Side-chain changes in a minibinder against a Hint domain protein

The surface covered by the binder consisted of an exposed β-strand edge and, beside it, a patch of hydrophobic side chains bordered by polar and charged ones. It belonged to a Hedgehog/Intein (Hint) domain-containing protein from Pseudomonadota. The 86-residue minibinder met it with its first strand, its first helix and the loop connecting them.

Target sequence: MPTISGFSSPVGCALIKGGPIGEHAVPGKIKPGDTLLSVEHITDGTPPTRVDRTDEFSIHATKGGVIENTTTDTSGQFLHVLWSSNEA

Starting binder sequence: SNNLVRKFYRPGEVSLRVLLFVLKQEIEMARSNGFKFLIFEDITISPKELKKLVRALRKDAKRSGLYSVTSRPISKDEARIIIRFN

Predicted starting complex, target first:
């Protein structure tokens, strides 16, 4: 049965390539006013590793589709980003 | 208690190993928060990759006994994956 019903979650999810400190483009309609639930810094090693860096990132205050950080260069690695909409 | 639905955005350079690692973390988060379903509506994945991914997830599910996995191709490079928690 390919039919899916009962959608109830506003949580967005993206697995993106990391980058230099600064602004990171996030696909999927993340926007100012949403809540950043988590950002995990993922390495593609043997085995892969993860570090919780949620408190190092924030959703850009005015630009849609952008999160930003000031502390850790994640170039060549990956970010797993979860967010929710806080629309009234 | 509720369904958790993801639109999962994946660039092509993300390896299957990284994807599997992340998906297993999402499954555990959804389980620990009491959701009955975790649904990845649209995931970028080839049919060959999907077979490998689903095989790995089903192996994990069998080992733990905590969930089951259903998958459906949507198009030549997109699939839906449904995780049902016991």
């Amino acid at each position: 049965m390919p039919t899916i019903s009962g959608f109830s979650s506003p949580v967005g999810c993206a697995l993106i390539k990391g980058g230099p400190i600064g602004e990171h483009a996030v696909p999927g309609k993340i926007k100012p006013g949403d809540t950043l639930l988590s950002v995990e810094h993922i390495t593609d090693g043997t085995p892969p590793t993860r570090v919780d860096r949620t408190d190092e990132f924030s959703i850009h205050a005015t630009k849609g589709g952008v999160i930003e950080n000031t502390t850790t260069d994640t170039s060549g690695q990956f970010l797993h980003v979860l967010w929710s909409s806080n629309e009234a | 208690s509720n369904n958790l639905v993801r639109k999962f955005y994946r660039p092509g350079e993300v390896s299957l190993r990284v994807l599997l690692f992340v998906l297993k973390q999402e499954i555990e988060m959804a389980r620990s928060n009491g959701f009955k379903f975790l649904i990845f509506e649209d995931i970028t994945i080839s049919p060959k990759e999907l077979k490998k991914l689903v095989r790995a997830l089903r192996k994990d599910a069998k080992r733990s006994g905590l969930y089951s996995v259903t998958s459906r191709p949507i198009s030549k490079d997109e699939a839906r994956i449904i995780i049902r928690f016991n």

All structures, and the effects of all mutations, were predicted by computer rather than measured. Each step mutated the best binder so far, called the parent, and was judged against it. Mutated residues always belonged to the binder, and their contact partners to the target.

Step 1. Phe21Leu and Glu41Leu were made in the starting design. Phe21, on the helix, had rested against target Ile42, Pro48, Thr49 and Arg50, while loop residue Glu41 had no stable contact. Computed binding fell steeply, and the binder could no longer be placed reliably. The smaller leucine may have fitted poorly where a flat ring had lain, although the mutations were not separated.

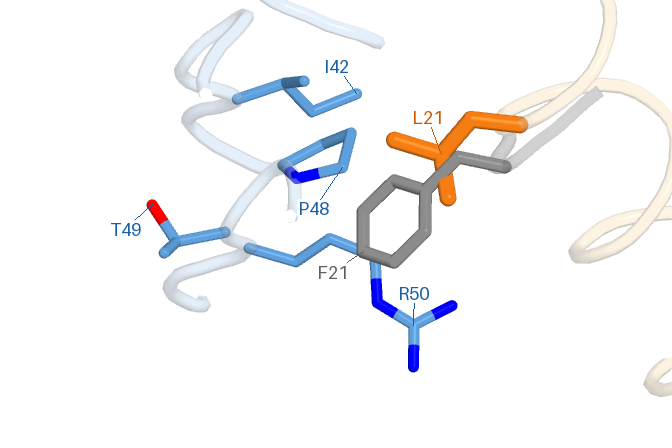
Phe21Leu is shown with the old side chain gray, the new one orange, and target Ile42, Pro48, Thr49 and Arg50 blue. The close-ups each come from a single predicted structure, whose polar contacts are dashed; a bond that most other predictions lack is treated as absent in the text.

Step 2. Val18Ile and Phe21Tyr enlarged two helix residues, the valine beside target Asp44 and Phe78 and the ring over Ile42, Pro48, Thr49 and Arg50. Computed binding went up, and this design became the parent. Ile18 additionally reached Leu15 and Pro48, while Tyr21 kept Ile42 and Pro48. Binder Val14 gained target Ile16 and binder Leu19 gained Leu15, though binder Ser15 lost its hydrogen bond to Asp44. Together the mutations probably filled the hydrophobic patch better.

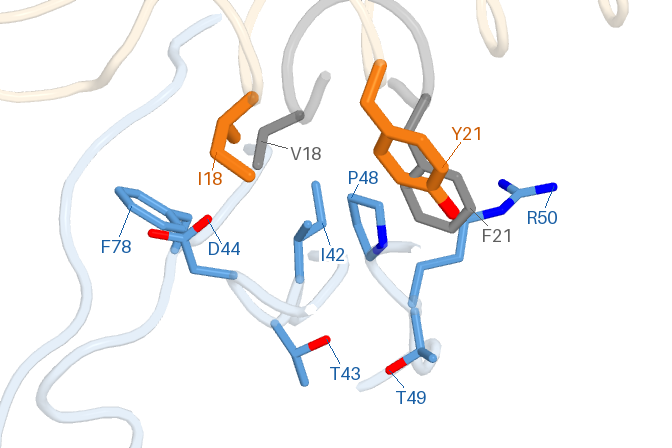
Val18Ile and Phe21Tyr are shown with target Ile42, Asp44, Pro48, Arg50 and Phe78.

Step 3. Tyr9Thr and Arg10Met altered the first strand. Tyr9 had made backbone hydrogen bonds with target Cys13 and Leu15 and touched Ala14, Pro27 and Gly28; Arg10 had grazed Leu15. The pair lowered computed binding and was dropped. Thr9 kept the backbone bonds and Pro27 but lost Ala14 and Gly28. Met10 settled against Leu15, while the contacts just gained by binder Val14 and Leu19 disappeared, suggesting a net loss of packing.

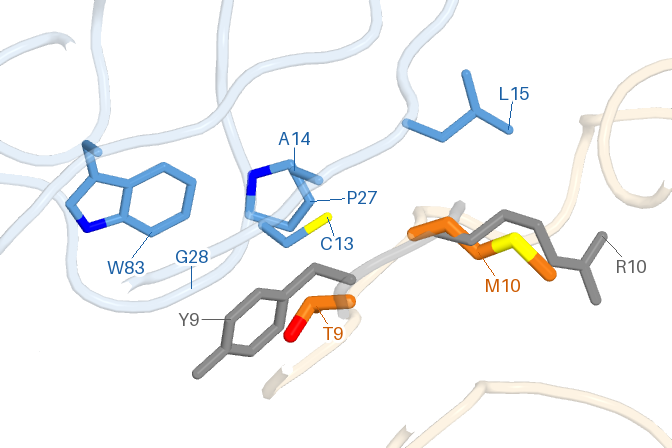
Tyr9Thr and Arg10Met appear with target Cys13, Ala14, Leu15, Pro27 and Gly28.

Step 4. Phe37Leu replaced a second-strand residue that had no lasting contact with the target. Computed binding was essentially unchanged, and the parent stayed. Leucine also made no steady contact, so the interface apparently had little use for a ring here.

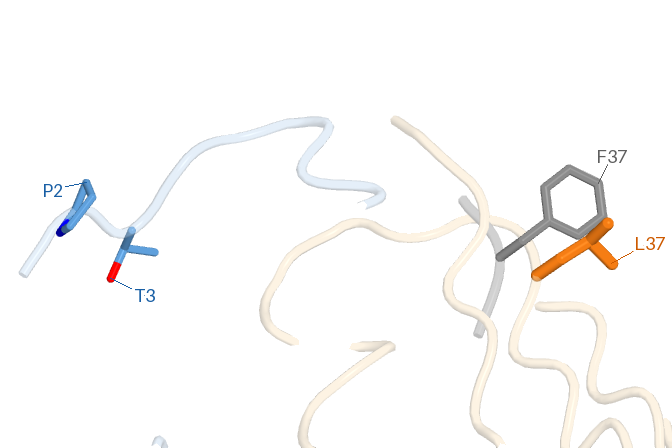
Phe37Leu is drawn with target Pro2 and Thr3.

Step 5. Asn3Trp came with Glu13Asp. Asn3, on the first strand, had brushed target Ile4, Phe7 and Ser8, and Glu13, in the connecting loop, had leaned on Lys17. Computed binding went down, so neither was kept. Trp3 merely skimmed Ile4, and Asp13 still met Lys17. These small differences did not clearly explain the decline.

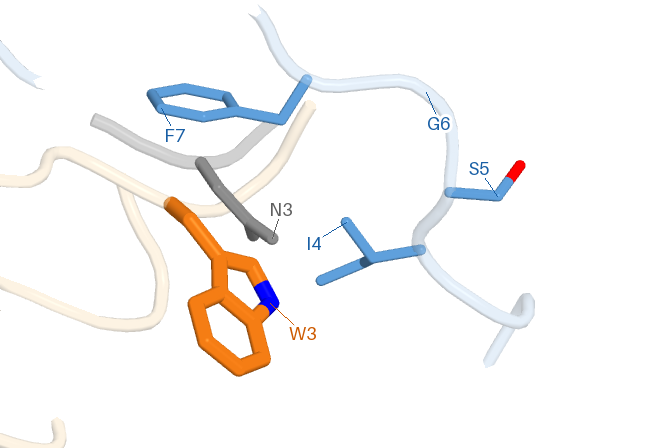
Asn3Trp is shown with target Ile4, Ser5, Gly6 and Phe7.

Step 6. Val14Met and Val22Tyr replaced two valines facing the hydrophobic patch. Loop residue Val14 had touched target Leu15, Ile16 and Phe78, and helix residue Val22 had touched Leu15, Ile42 and His80. A large fall in computed binding ruled the pair out, leaving no dependable model of the complex. Tyrosine may have been too bulky for the valine's space, but methionine could also have contributed.

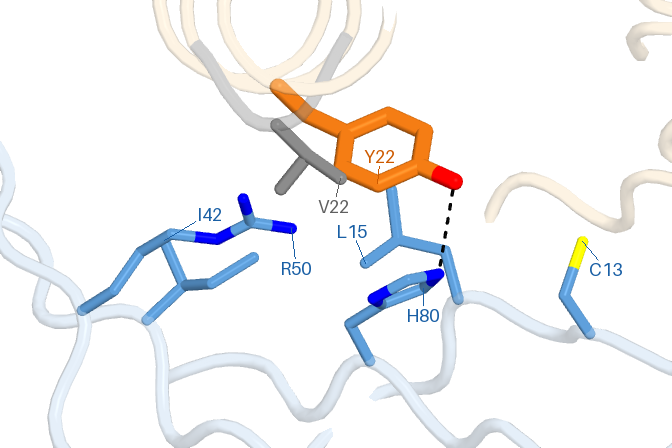
Val22Tyr appears with target Leu15, Ile42, Arg50 and His80.

Step 7. Tyr21Asp removed the ring lying on target Ile42 and Pro48, and Ile82Leu changed a fourth-strand residue without stable target contacts. Computed binding declined, and the parent was retained. Asp21 kept Pro48 and formed a salt bridge with Arg50, but lost Ile42. A charge pair, which must compete with water, apparently did not make up for the ring's packing.

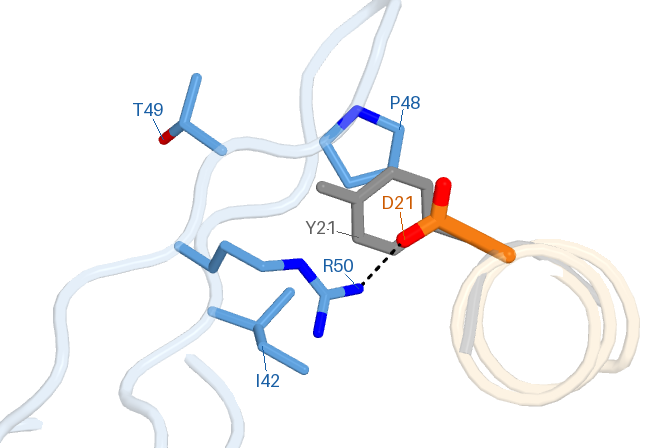
Tyr21Asp is drawn with target Ile42, Pro48, Thr49 and Arg50.

Step 8. Arg17Thr and Glu26Leu removed two charges from the helix. Arg17 had formed a salt bridge with target Asp44 and a hydrogen bond to the Gly45 backbone; Glu26 had touched and hydrogen-bonded to His80. Computed binding dropped sharply, and the pair was discarded. No trustworthy bound arrangement emerged. Threonine's short reach and leucine's nonpolar side chain probably cost these polar links, though their separate importance remained unknown.

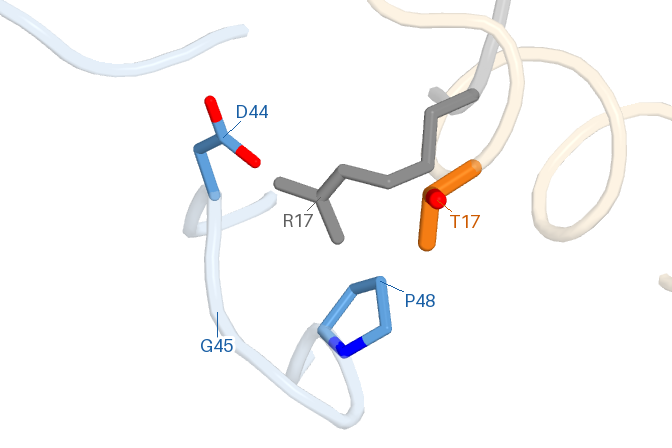
Arg17Thr is shown with target Asp44, Gly45 and Pro48.

Step 9. Val14Ala trimmed the loop residue touching target Leu15, Ile16 and Phe78, while Tyr21Phe took the hydroxyl off the ring on Ile42 and Pro48. Computed binding held about level, so the parent stayed. Ala14 lost Ile16, and binder Gln25 lost a hydrogen bond to target Arg50, but Phe21 added contacts with Thr49 and Arg50. Either both mutations were mild or their effects cancelled.

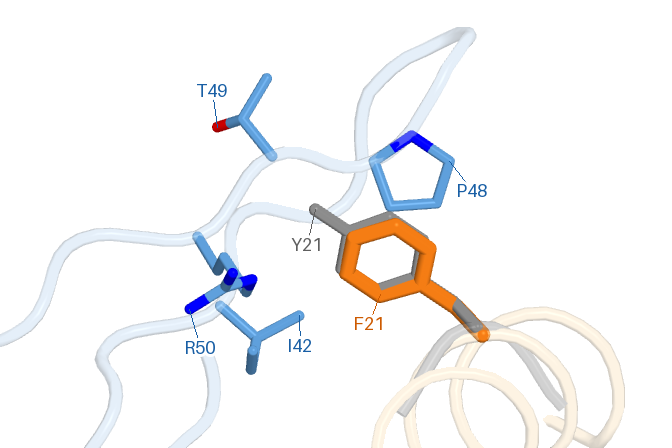
Tyr21Phe appears with target Ile42, Pro48, Thr49 and Arg50.

Step 10. Lys7Ser was combined with Glu26Gln. The backbone of strand residue Lys7 had paired with target Val11 and Cys13, and Glu26 had hydrogen-bonded to His80. Computed binding went down, and both were dropped. The binder shifted: its Arg6 took over the backbone pairing, and its Phe8 left target Cys13 and Leu15 for Gly28. Gln26 touched His80 without a hydrogen bond. The slipped strand, the lost bond or both could have been responsible.

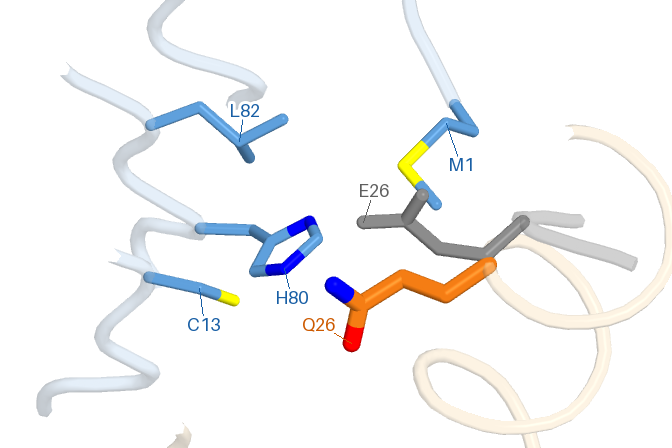
Glu26Gln is drawn with target Met1, Cys13, His80 and Leu82.

Step 11. Asn3Ile and Tyr21Leu changed the strand residue lightly touching target Ile4, Phe7 and Ser8 and the helix residue covering Ile42 and Pro48. The design fell far below the parent in computed binding and was set aside, with no reliable placement on the target. Leucine at binder position 21 had now accompanied two large losses, which pointed toward it as a cause.

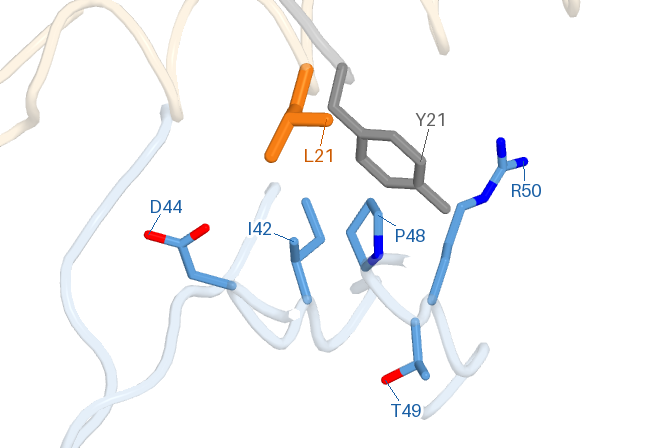
Tyr21Leu is shown with target Ile42, Asp44, Pro48, Thr49 and Arg50.

Step 12. Leu19Val shortened a helix residue resting on target Leu15, and Tyr21Leu again replaced the ring on Ile42 and Pro48. Computed binding plunged, and the parent remained. The bound position was again uncertain. Three such results with different companion mutations implicated Leu21, although it was never tested alone. Losing the ring could not be the whole explanation, since aspartate had been less damaging.

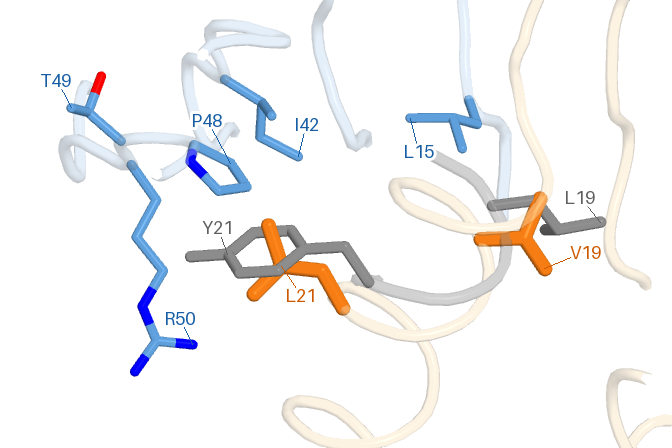
Tyr21Leu and Leu19Val appear with target Leu15, Ile42, Pro48, Thr49 and Arg50.

Step 13. Pro11Glu alone changed the loop just after the first strand, where proline had lain against target Ile16. Computed binding rose, making this the new parent. Glu11 kept Ile16, formed a backbone-to-backbone hydrogen bond with Leu15 and also hydrogen-bonded to the Lys17 backbone, while binder Arg6 lost target Leu82. Replacing proline supplied a backbone NH and freed the chain's geometry, which probably let the strand pairing extend. A negative charge near target Lys17 may also have helped.

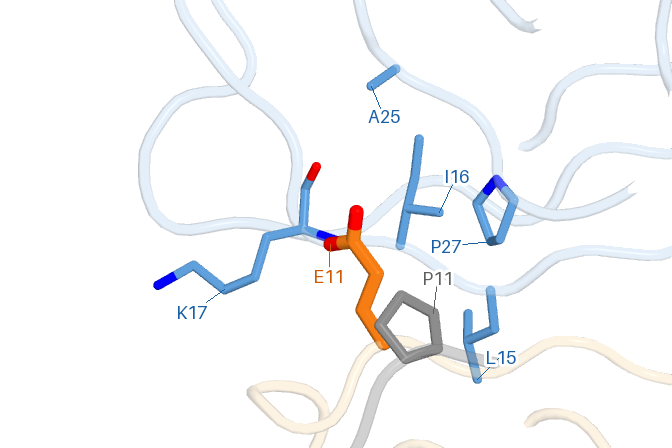
Pro11Glu is drawn with target Leu15, Ile16 and Lys17.

Step 14. Val5Ser changed a first-strand residue with no consistent contact, and Glu11Ile replaced the glutamate engaging target Leu15, Ile16 and Lys17. Computed binding decreased, and neither was carried forward. Ser5 only grazed Pro10 and Val11. Ile11 kept the Leu15 backbone bond and touched Ile16 and Pro27, but lost the bond to Lys17. The site may have preferred an acidic side chain, or serine, a poorer strand former than valine, may have loosened the strand.

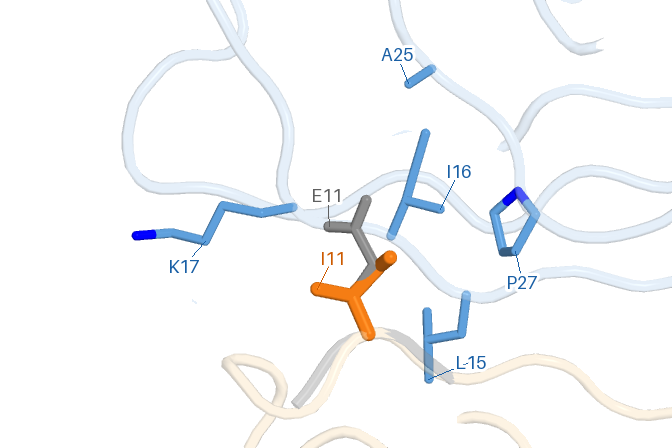
Glu11Ile is shown with target Leu15, Ile16, Lys17 and Pro27.

Step 15. Ile18Asn put a polar side chain of similar size at the helix position touching target Leu15, Ile42, Asp44, Pro48 and Phe78. This single mutation sent computed binding far down and was rejected. No convincing complex was predicted. Burying an amide among mostly nonpolar neighbors would have cost hydrogen bonds to water with little in return, a likely reason for the loss.

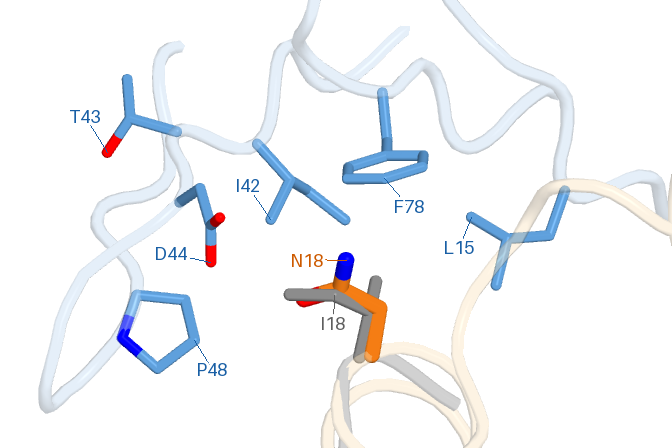
Ile18Asn appears with target Leu15, Ile42, Asp44, Pro48 and Phe78.

Step 16. Val14Ile lengthened the loop residue on target Leu15, Ile16 and Phe78, and Gln25Asn shortened the helix residue against Arg50. Computed binding went up, and both entered the parent. Ile14 kept its neighbors and added Lys17, Asn25 stayed on Arg50, and binder Ile18 lost target Ile42. Fuller packing by the loop was a plausible reason, but neither mutation was isolated.

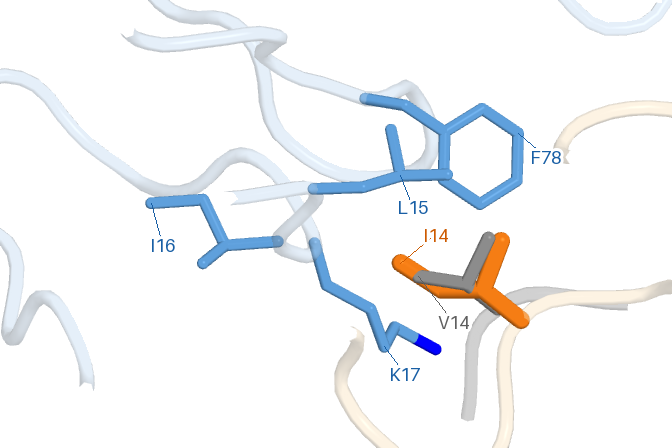
Val14Ile is drawn with target Leu15, Ile16, Lys17 and Phe78.

Step 17. Asn3Met replaced a strand residue that, in this parent, only brushed target Phe7. Computed binding hardly moved, and asparagine was retained. Met3 made a similarly faint contact with Gly6, suggesting that the position lay too far out on the rim to offer much.

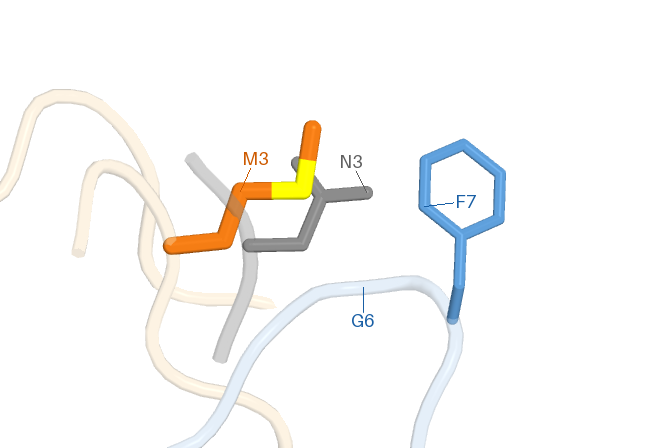
Asn3Met is shown with target Gly6 and Phe7.

Step 18. Arg6Leu was paired with Glu26Asp. Strand residue Arg6 had lain across target Val11 and Cys13, and Glu26 had both touched and hydrogen-bonded to His80. With computed binding higher, this design replaced the parent. Leu6 covered the same residues, and Asp26 kept just the hydrogen bond. Binder Leu4 now reached target Val11, and binder Tyr21 hydrogen-bonded to the Arg50 backbone. Leucine may have suited the nonpolar strand surface better, or the shorter acid may have let the helix settle.

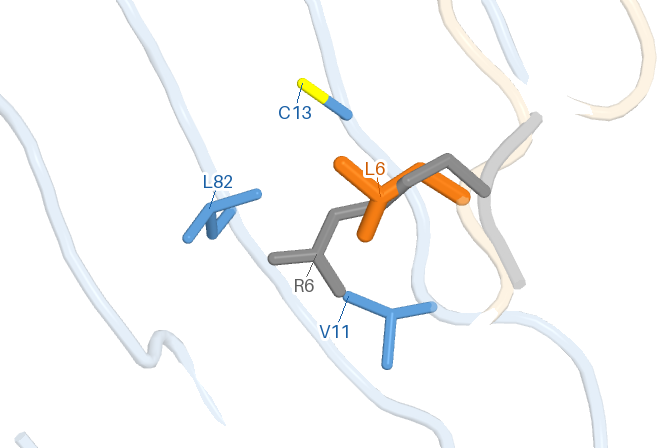
Arg6Leu appears with target Val11, Cys13 and Leu82.

Step 19. Glu11Asp and Tyr21Phe changed residues that had hydrogen-bonded to the backbones of target Lys17 and Arg50, respectively. Computed binding stayed about the same, and the parent was kept. Both bonds disappeared, but Asp11 still paired with Leu15 and touched Lys17 in place of Ile16, and Phe21 preserved the ring's packing. Binder Glu13 gained a salt bridge with Lys17, while binder Ile14 lost Lys17 and Ile18 lost Leu15. The two bonds were apparently dispensable or compensated.

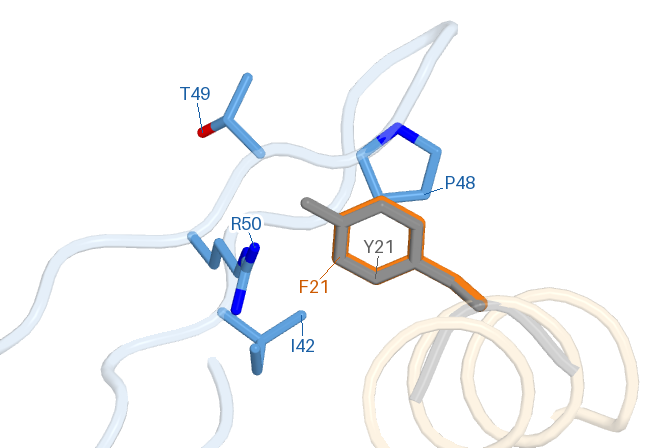
Tyr21Phe is drawn with target Ile42, Pro48, Thr49 and Arg50.

The best design overall came from step 18, with computed binding far above that of the start. It carried Arg6Leu, Pro11Glu, Val14Ile, Val18Ile, Phe21Tyr, Gln25Asn and Glu26Asp, and its interface was predicted with confidence.

Final binder sequence: SNNLVLKFYREGEISLRILLYVLKNDIEMARSNGFKFLIFEDITISPKELKKLVRALRKDAKRSGLYSVTSRPISKDEARIIIRFN

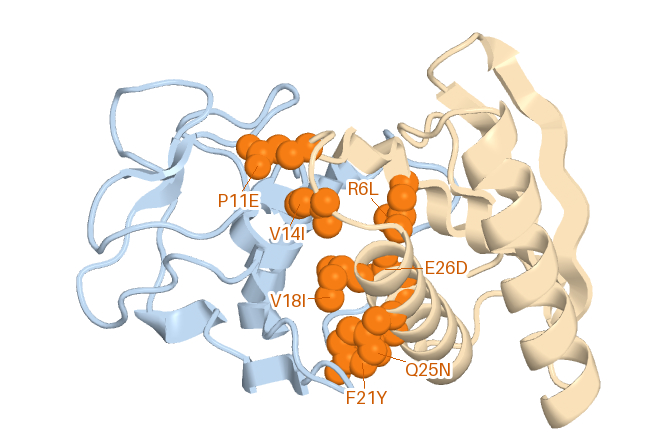
The whole final complex is shown with the target pale blue, the binder pale orange, and side chains differing from the start as orange spheres.

The predictions favored a binder strand paired along the target's edge from Val11 to Leu15, through the backbones of binder positions 5, 7, 9 and 11. Binder Leu4, Leu6, Phe8 and Tyr9 supplied nonpolar or aromatic cover. At binder position 11, glutamate in place of proline was the only gain traced to a single mutation, and aspartate appeared acceptable too.

Over the target's Leu15, Ile42, Pro48 and Phe78, the predictions favored branched hydrophobic residues and one aromatic ring: isoleucine at binder positions 14 and 18, valine at 22, and tyrosine or phenylalanine at 21. At the border, the favored designs kept binder Arg17 opposite target Asp44 and an acid at binder position 26 opposite target His80. Binder positions 3 and 37 offered no gain.

The clearest things to avoid in the binder were polar asparagine at 18 and leucine at 21. Less certainly, because each came with a second mutation, the predictions also disfavored threonine at 9, isoleucine at 11, aspartate at 21, a bulky ring at 22, and removal of the charges at 17 and 26.